# Designing a minibinder for Planctomycetota ribonuclease H

Target, ribonuclease H: MTEQTSNSSLESTPSKQPTAVREVDLFTDGACSGNPGPGGWAFILRDKKTRKELTGSGGERDSTNNRMELKAVIEGLKSLKKRCRVSLHSDSKYVLQGLQEWMAGWKKKGWVRMEGGKKKPVKNVELWQELDQLVARHQLSYHHVKGHSGHIENERCDVMAVEASQDYR

Starting binder: QRLTVRENSLAAVNDGVRFELVFASPEETRERAEAVEAVASTPEERIELLRRRGFGGLDAAELRRRVEEARRRRQ

Predicted starting complex, target first:
């Protein structure tokens, strides 16, 4: 009941520093048949208050599942024109670990990582760099969804991503 | 490709990319679809409109203003 007690007595006064940031759910999924192979990405963006949705999907020839998972998040965040509080729901450990664990180090070291004493470019670096810029615009929280576990929005994204990939065989 | 209109949604497709916007009612959906068609006549224009303005709301007042502007240009 924390927010309701504070809201019941609010005086309607405009503020230069609004306390309410738009809260949205972002559901994403990527699909790819092959490595490389035809790929598809999809997202559902939902306003938590109004329940309004925007969905998007598209495909890419000669892609990978990890690339499509990144594209889904990128395209979803690109659709937000103002700062939002974004709850990202993904079944991709790659995306979630990159955002939560790896990206800070990549940025500090100039987007390279060390393998066996040699510098290697970060895989999918162009997508990660684009995502970094987009994430900086918003306030993200991360929610792992177990794949194929009956979460309706992730199933919707999977269907859309698979369908989008069909045109890229 | 044409704007796809369903009971509570409209969608645009261009070059393999699809965006879809969901509305609270069929009446709102029809109003928005007509306004989108009036402002954006090509698949490229329609997808860009949904990408840039779809989630922020195709605000009815804003869209009507653009429809009026487009009508004046055609005169």
């Amino acid at each position: 009941m924390t927010e309701q007690t504070s809201n019941s007595s609010l005086e309607s006064t405009p503020s230069k520093q609004p306390t309410a940031v738009r809260e949205v759910d972002l559901f994403t999924d990527g699909a790819c048949s092959g490595n490389p192979g035809p790929g598809g990405w999809a997202f559902i963006l939902r306003d938590k208050k109004t329940r309004k949705e925007l969905t998007g999907s598209g495909g890419e020839r000669d892609s990978t599942n990890n690339r499509m998972e990144l594209k889904a998040v990128i395209e979803g965040l690109k659709s937000l024109k103002k700062r939002c509080r974004v709850s990202l729901h993904s079944d991709s450990k790659y995306v979630l670990q990159g955002l939560q664990e790896w990206m800070a180090g990549w940025k500090k070291k100039g987007w390279v990582r060390m393998e066996g004493g040699k510098k290697k470019p970060v895989k999918n670096v162009e997508l990660w760099q684009e995502l970094d810029q987009l994430v900086a615009r918003h306030q993200l929280s991360y929610h792992h969804v177990k794949g194929h576990s009956g979460h309706i929005e992730n199933e919707r994204c999977d269907v859309m991503a698979v369908e989008a990939s069909q045109d890229y065989r | 490709q044409r704007l796809t209109v369903r009971e509570n949604s409209l969608a645009a497709v261009n070059d393999g990319v699809r965006f879809e916007l969901v509305f609270a009612s069929p009446e709102e959906t029809r109003e928005r679809a007509e306004a989108v068609e009036a402002v954006a006549s090509t698949p490229e224009e329609r997808i860009e409109l949904l990408r840039r303005r779809g989630f922020g709301g195709l605000d009815a007042a804003e869209l009507r203003r653009r429809v009026e502007e487009a009508r004046r240009r055609r005169q």

All structures and binding outcomes here are computed, and none has been tested experimentally.

## Strand and helix positions

The first candidate, V13E/S41L, was predicted to impair binding severely. Neither binder residue, V13 in the first strand or S41 in a loop, had touched the target consistently, yet no reliable complex could be modelled afterward. The contacts do not explain this, and the starting design remained the current lead.

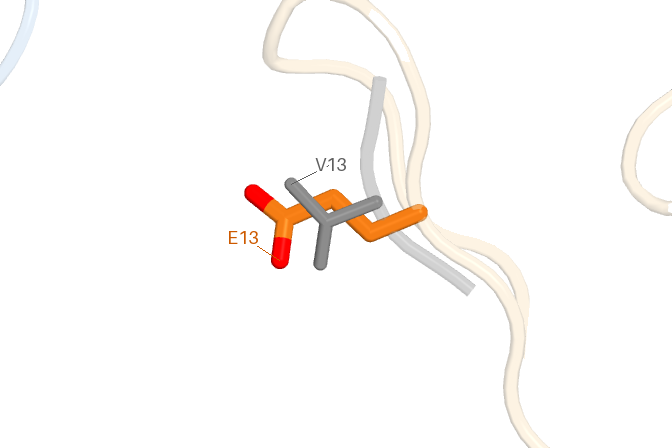
V13E, with no target residue near enough to draw; close-ups show old side chains in gray, new ones in orange and target residues in blue. In every panel, a dashed line is a polar contact in that particular model; the text goes by what most predictions agree on, which may be fewer bonds.

V22R/G54A was expected to help and became the current lead. In the binder's second strand, R22 kept the backbone hydrogen bond to target E53, though it lay near the like-charged target R156. In the second helix, A54 packed against target L54, where glycine had made no steady contact. Binder R51 also gained hydrogen bonds to target S79 and the E75 backbone. Either mutation could have been responsible.

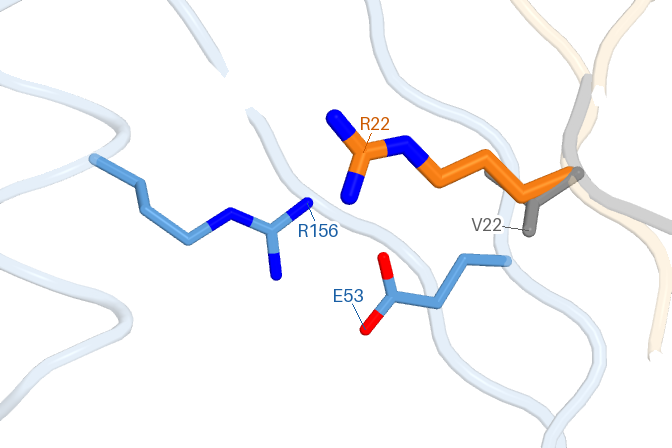
V22R with target E53 and R156.

Predicted binding was impaired by F19Y/R52S. Binder F19 had packed against target F43, L54 and G56; tyrosine hydrogen-bonded to E75 but packed only on F43. On the helix, serine lost arginine's hydrogen bond to the target K78 backbone. Binder R22 also lost its backbone pairing with target E53, suggesting a disturbed strand edge.

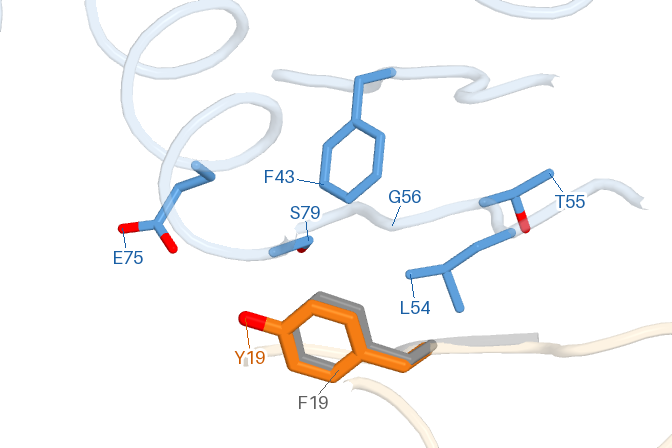
F19Y with target F43, L54, G56 and E75.

R22T/R74Q left predicted binding about the same, and the current lead stood. Threonine kept the backbone pairing with target E53, hydrogen-bonded further to that backbone and removed the charge near R156. Binder position 74, in the third helix, made no steady contact either way. Arginine therefore seemed dispensable at binder position 22.

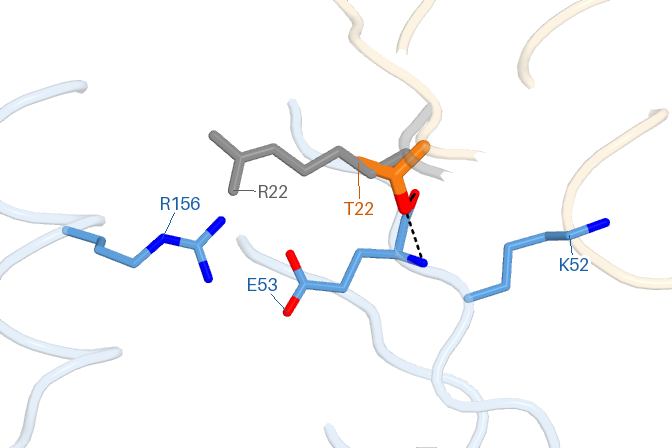
R22T with target K52, E53 and R156.

## The hydrophobic patch and its rim

R53E/F55R was expected to hurt badly. Binder R53 had sat near target K81, so glutamate might have suited it, but F55 had nestled against target L45, L54, L80 and their neighbors. No dependable pose emerged, plausibly because a charged arginine is costly to bury among leucines.

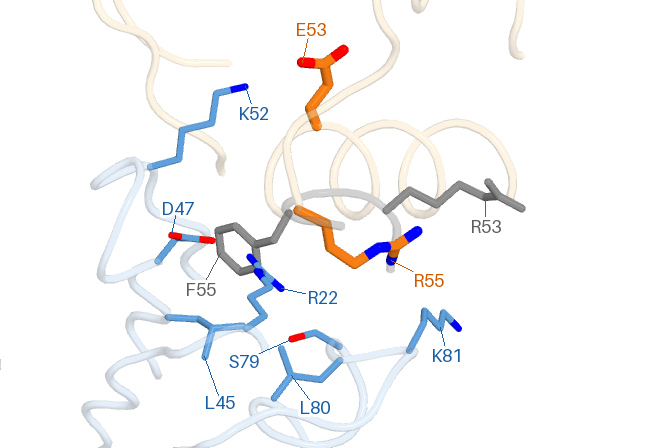
R53E/F55R with target R22, L45, D47, L80 and K81.

A large impairment was also predicted for L21W/R51N. On the binder strand, tryptophan kept leucine's contact with target L54 but not K52. Asparagine, short and neutral, only grazed the target, giving up R51's salt bridge to E75 and hydrogen bond to S79. The added bulk, the lost polar contacts or both may have mattered.

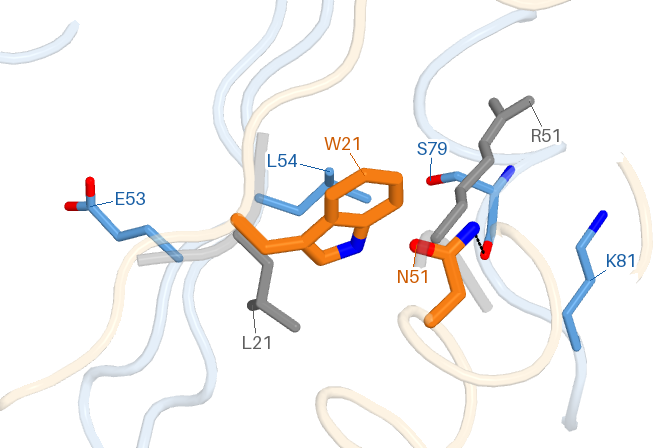
L21W/R51N with target E53, L54, S79 and K81, the old binder laid onto the new pose.

F19L/R53I was predicted to improve binding greatly and became the current lead, retaining V22R/G54A. Binder L19 packed only on target F43, and I53 merely brushed K52, but the like-charge pairing with target K81 was gone. Binder E48 now formed a salt bridge with K81, and F55 reached target V24. Some polar contacts disappeared, including binder E28's salt bridge to target K52. Relieved repulsion or a better fit at position 19 could explain the gain; neither mutation was tested alone.

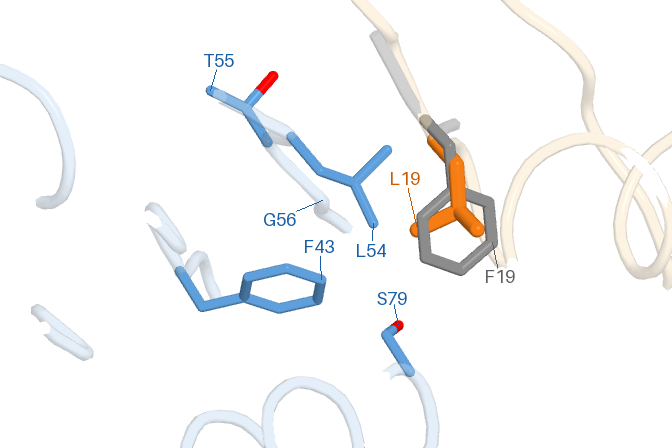
F19L with target F43, L54, T55, G56 and S79.

Little change in binding was expected from R18L/E48Q, which was set aside. Binder L18 preserved the backbone hydrogen bond to target S57, an interaction that needs no particular side chain. Q48 gave up the salt bridge to target K81, suggesting that this bridge contributed little.

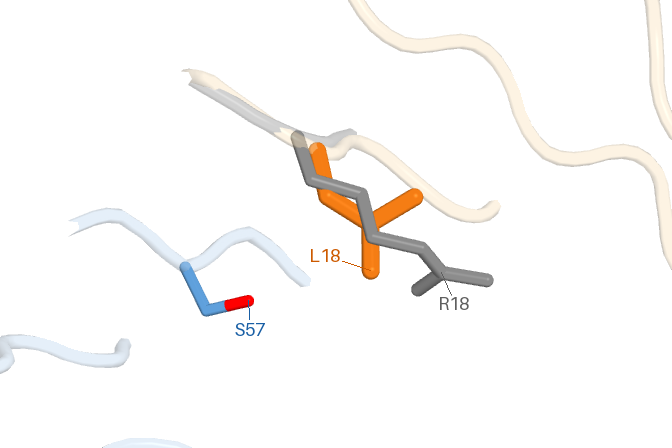
R18L with target S57.

R51F/F55K was predicted to impair binding sharply. It removed the binder's salt bridge to target E75 and put a charge in place of the ring that had packed on target V24, L45, L54 and L80. As with arginine at position 55, the complex could not be placed with confidence, consistent with that patch needing a nonpolar partner.

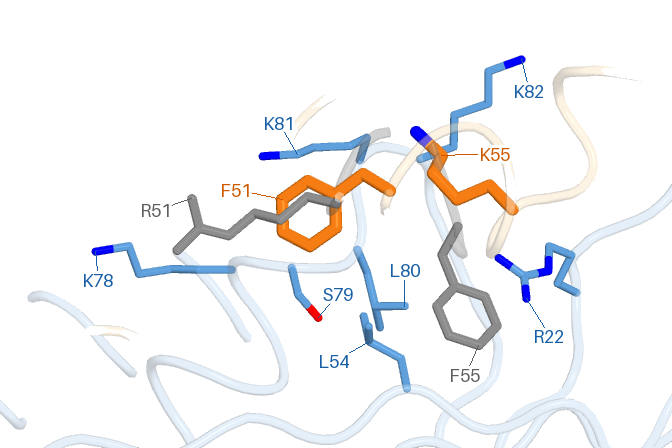
R51F/F55K with target R22, L54, S79, L80 and K81.

With L21Y/R51K, predicted binding held steady and the current lead was kept. Binder Y21 spread across target K52, E53 and L54. K51 still packed on target S79 and K81, but lost the E75 salt bridge and brought its charge close to K81. Position 21 could thus accept an aromatic ring, and the bridge appeared nonessential.

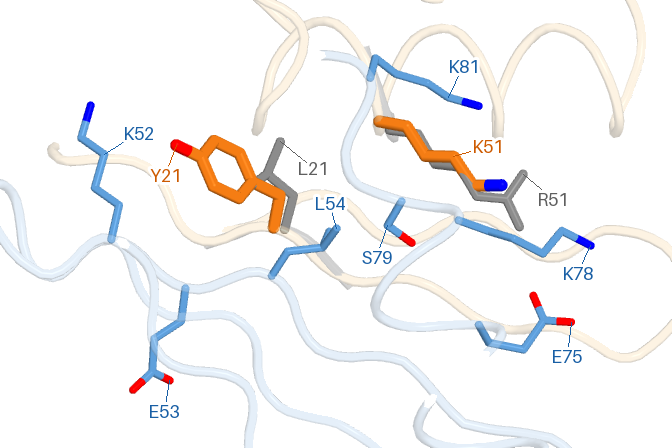
L21Y/R51K with target K52, E53, L54, E75, S79 and K81.

L19Y/F55W was expected to hurt considerably. Binder Y19 touched target L54 and S79 as well as F43, while W55 hydrogen-bonded through the backbone to target R22 but lost V24 and D47. Binder L21 and R51 also lost packing. The larger rings may have crowded the interface, and tyrosine at 19 had now appeared in both this setback and an earlier one.

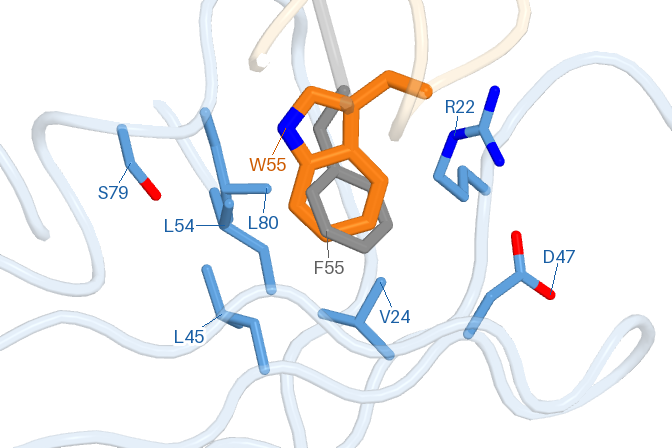
F55W with target R22, V24, L45, D47, L54 and L80.

The prediction for R51P/F55L was essentially unchanged binding, so it was not adopted. Binder P51 packed on target L54, S79 and K81 without any salt bridge. L55 covered less of the patch than phenylalanine but retained target L45 and L54. Proline usually strains a helix, though here its packing may have offset the smaller leucine.

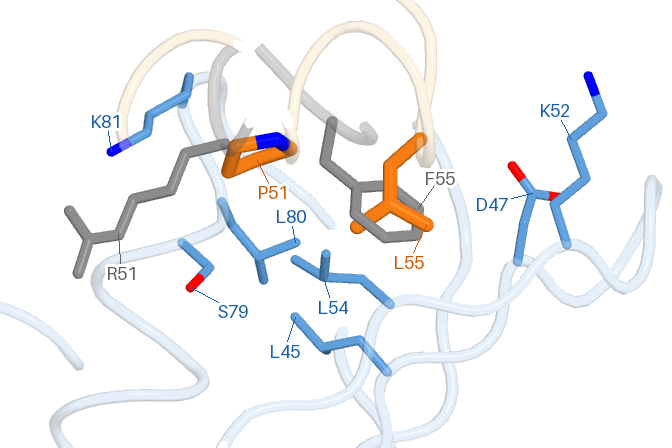
R51P/F55L with target L45, L54, S79, L80 and K81.

E48D/I53M was likewise expected neither to help nor to hurt, and the current lead stayed. The shorter binder D48 scarcely reached target K81, while M53 made a backbone hydrogen bond to target K52 as binder A54 lost its own. Both helix positions seemed tolerant of conservative changes.

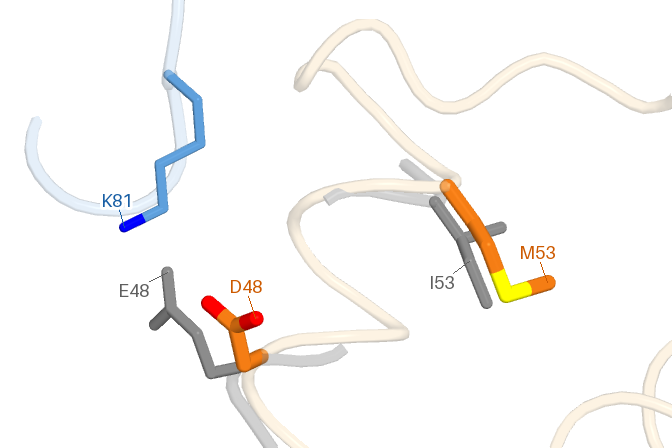
E48D/I53M with target K81.

## The strand pairing and neighboring helix

E20H/L21K was predicted to impair binding heavily. Binder E20 had paired through its backbone with target T55, and L21 had packed on target L54; the candidate had no credible pose. Lysine would be a poor partner for that leucine, although the histidine could also have been responsible.

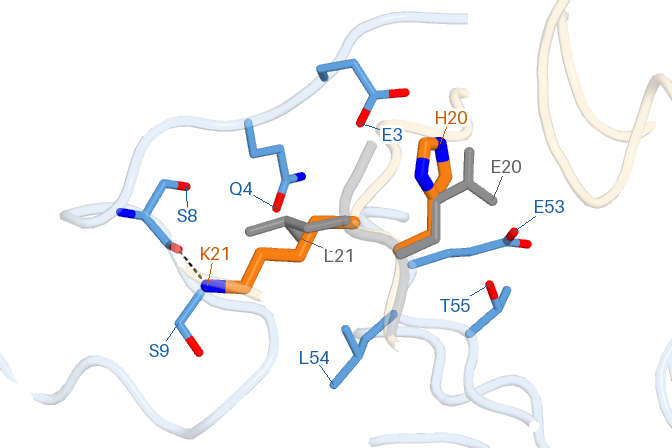
E20H/L21K with target E53, L54 and T55, and E3, Q4, S8 and S9 nearby.

G16P/E20F, too, was expected to hurt greatly. Binder G16, in the loop before the pairing strand, had only skimmed target S57 to G59 and Y168. Proline may have forbidden a backbone shape that glycine allowed, or replacing E20 may have upset the strand. The modelled placement was too uncertain to tell.

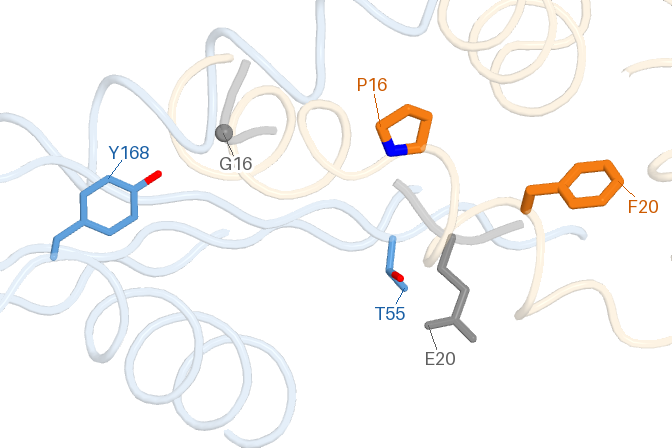
G16P/E20F with target T55 and Y168, the candidate laid onto the earlier design's pose.

For E48I/F55L, the predicted impairment was large. Binder I48 lost the bridge to target K81, and L55 packed on target R22 and L45 but no longer on V24, L54 or L80. Since both F55L and loss of that bridge had been tolerated before, leucine may suffice only with support such as P51, or isoleucine may itself be unsuitable at 48.

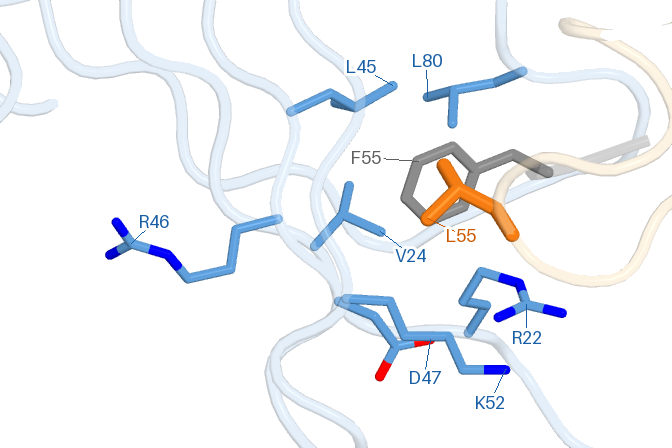
F55L with target R22, V24, L45, D47 and L80.

V17I/E20I was expected to hurt severely as well. Binder V17 had packed on target W41, and isoleucine is only slightly larger, yet no trustworthy pose was found. Every candidate replacing binder E20 had fared this way, hinting that the glutamate mattered. Its backbone bond to target T55 does not explain why, and it was never mutated alone.

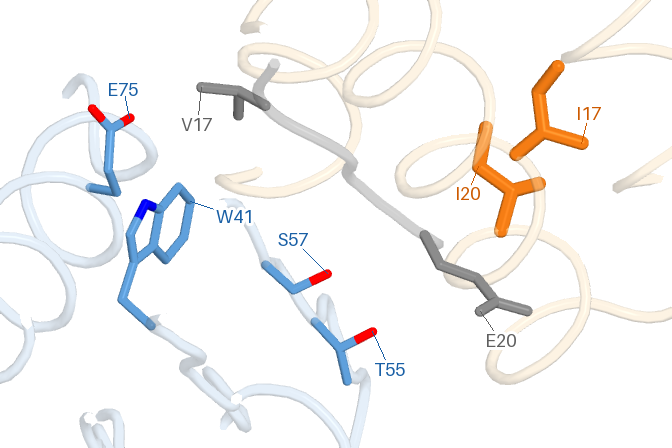
V17I/E20I with target W41, T55, S57 and E75, the candidate laid onto the earlier design's pose.

R18W/L19I made no appreciable difference to predicted binding and was not carried forward. Binder W18 kept the backbone bond to target S57, and I19 packed on target F43 and L54. Position 18 again looked permissive, while 19 accepted another branched aliphatic residue.

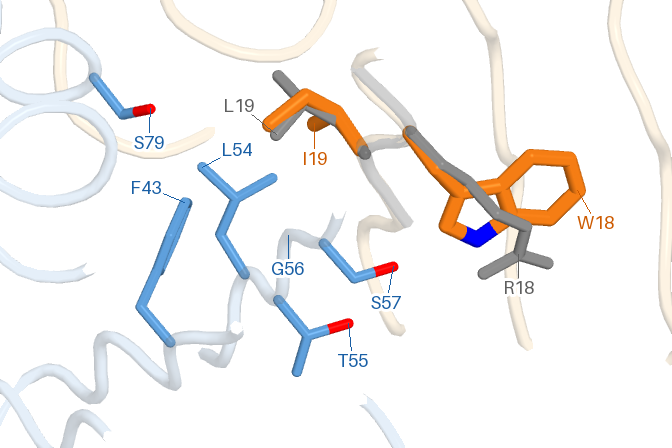
R18W/L19I with target F43, L54 and S57.

## The resulting interface

The best design carried F19L/V22R/R53I/G54A. It was predicted to bind far better than the start, with a confidently modelled interface in which binder R22 also formed a salt bridge to target E53.

Final binder: QRLTVRENSLAAVNDGVRLELRFASPEETRERAEAVEAVASTPEERIELLRRIAFGGLDAAELRRRVEEARRRRQ

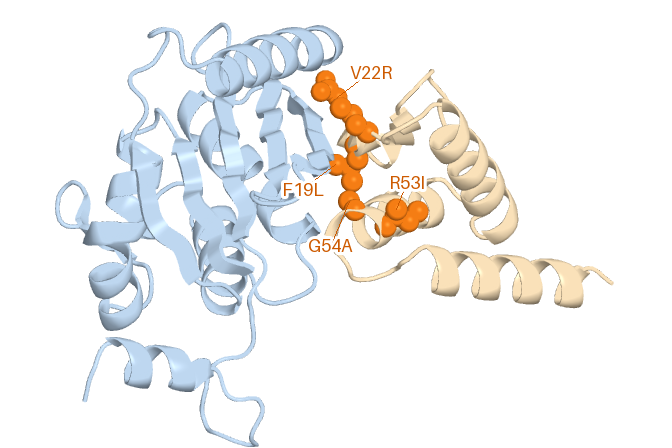
The final complex, with the target pale blue, the binder pale orange and side chains that differ from the start as orange spheres.

The predictions favor a binder strand whose positions 18, 20 and 22 pair through the backbone with target S57, T55 and E53. Side chains at 18 and 22 can vary, but E20 is best kept. Between these bonds, the target favors hydrophobic packing: valine at 17 on W41, leucine or isoleucine at 19 on F43, and leucine or tyrosine at 21 on L54.

On the binder helix, the predictions favor phenylalanine at 55 against target V24, L45, L54 and L80, alanine at 54, and an uncharged isoleucine or methionine at 53. Position 51 accepted arginine, lysine or proline packed against target S79 and K81, and the salt bridges from binder 48 and 51 appeared optional.

Because mutations came in pairs, the cautions are inferences. The predictions argue most consistently against positive charge at binder position 55, tyrosine at 19 and replacing E20, and more tentatively against tryptophan at 21 or 55, lysine at 21 and proline at 16.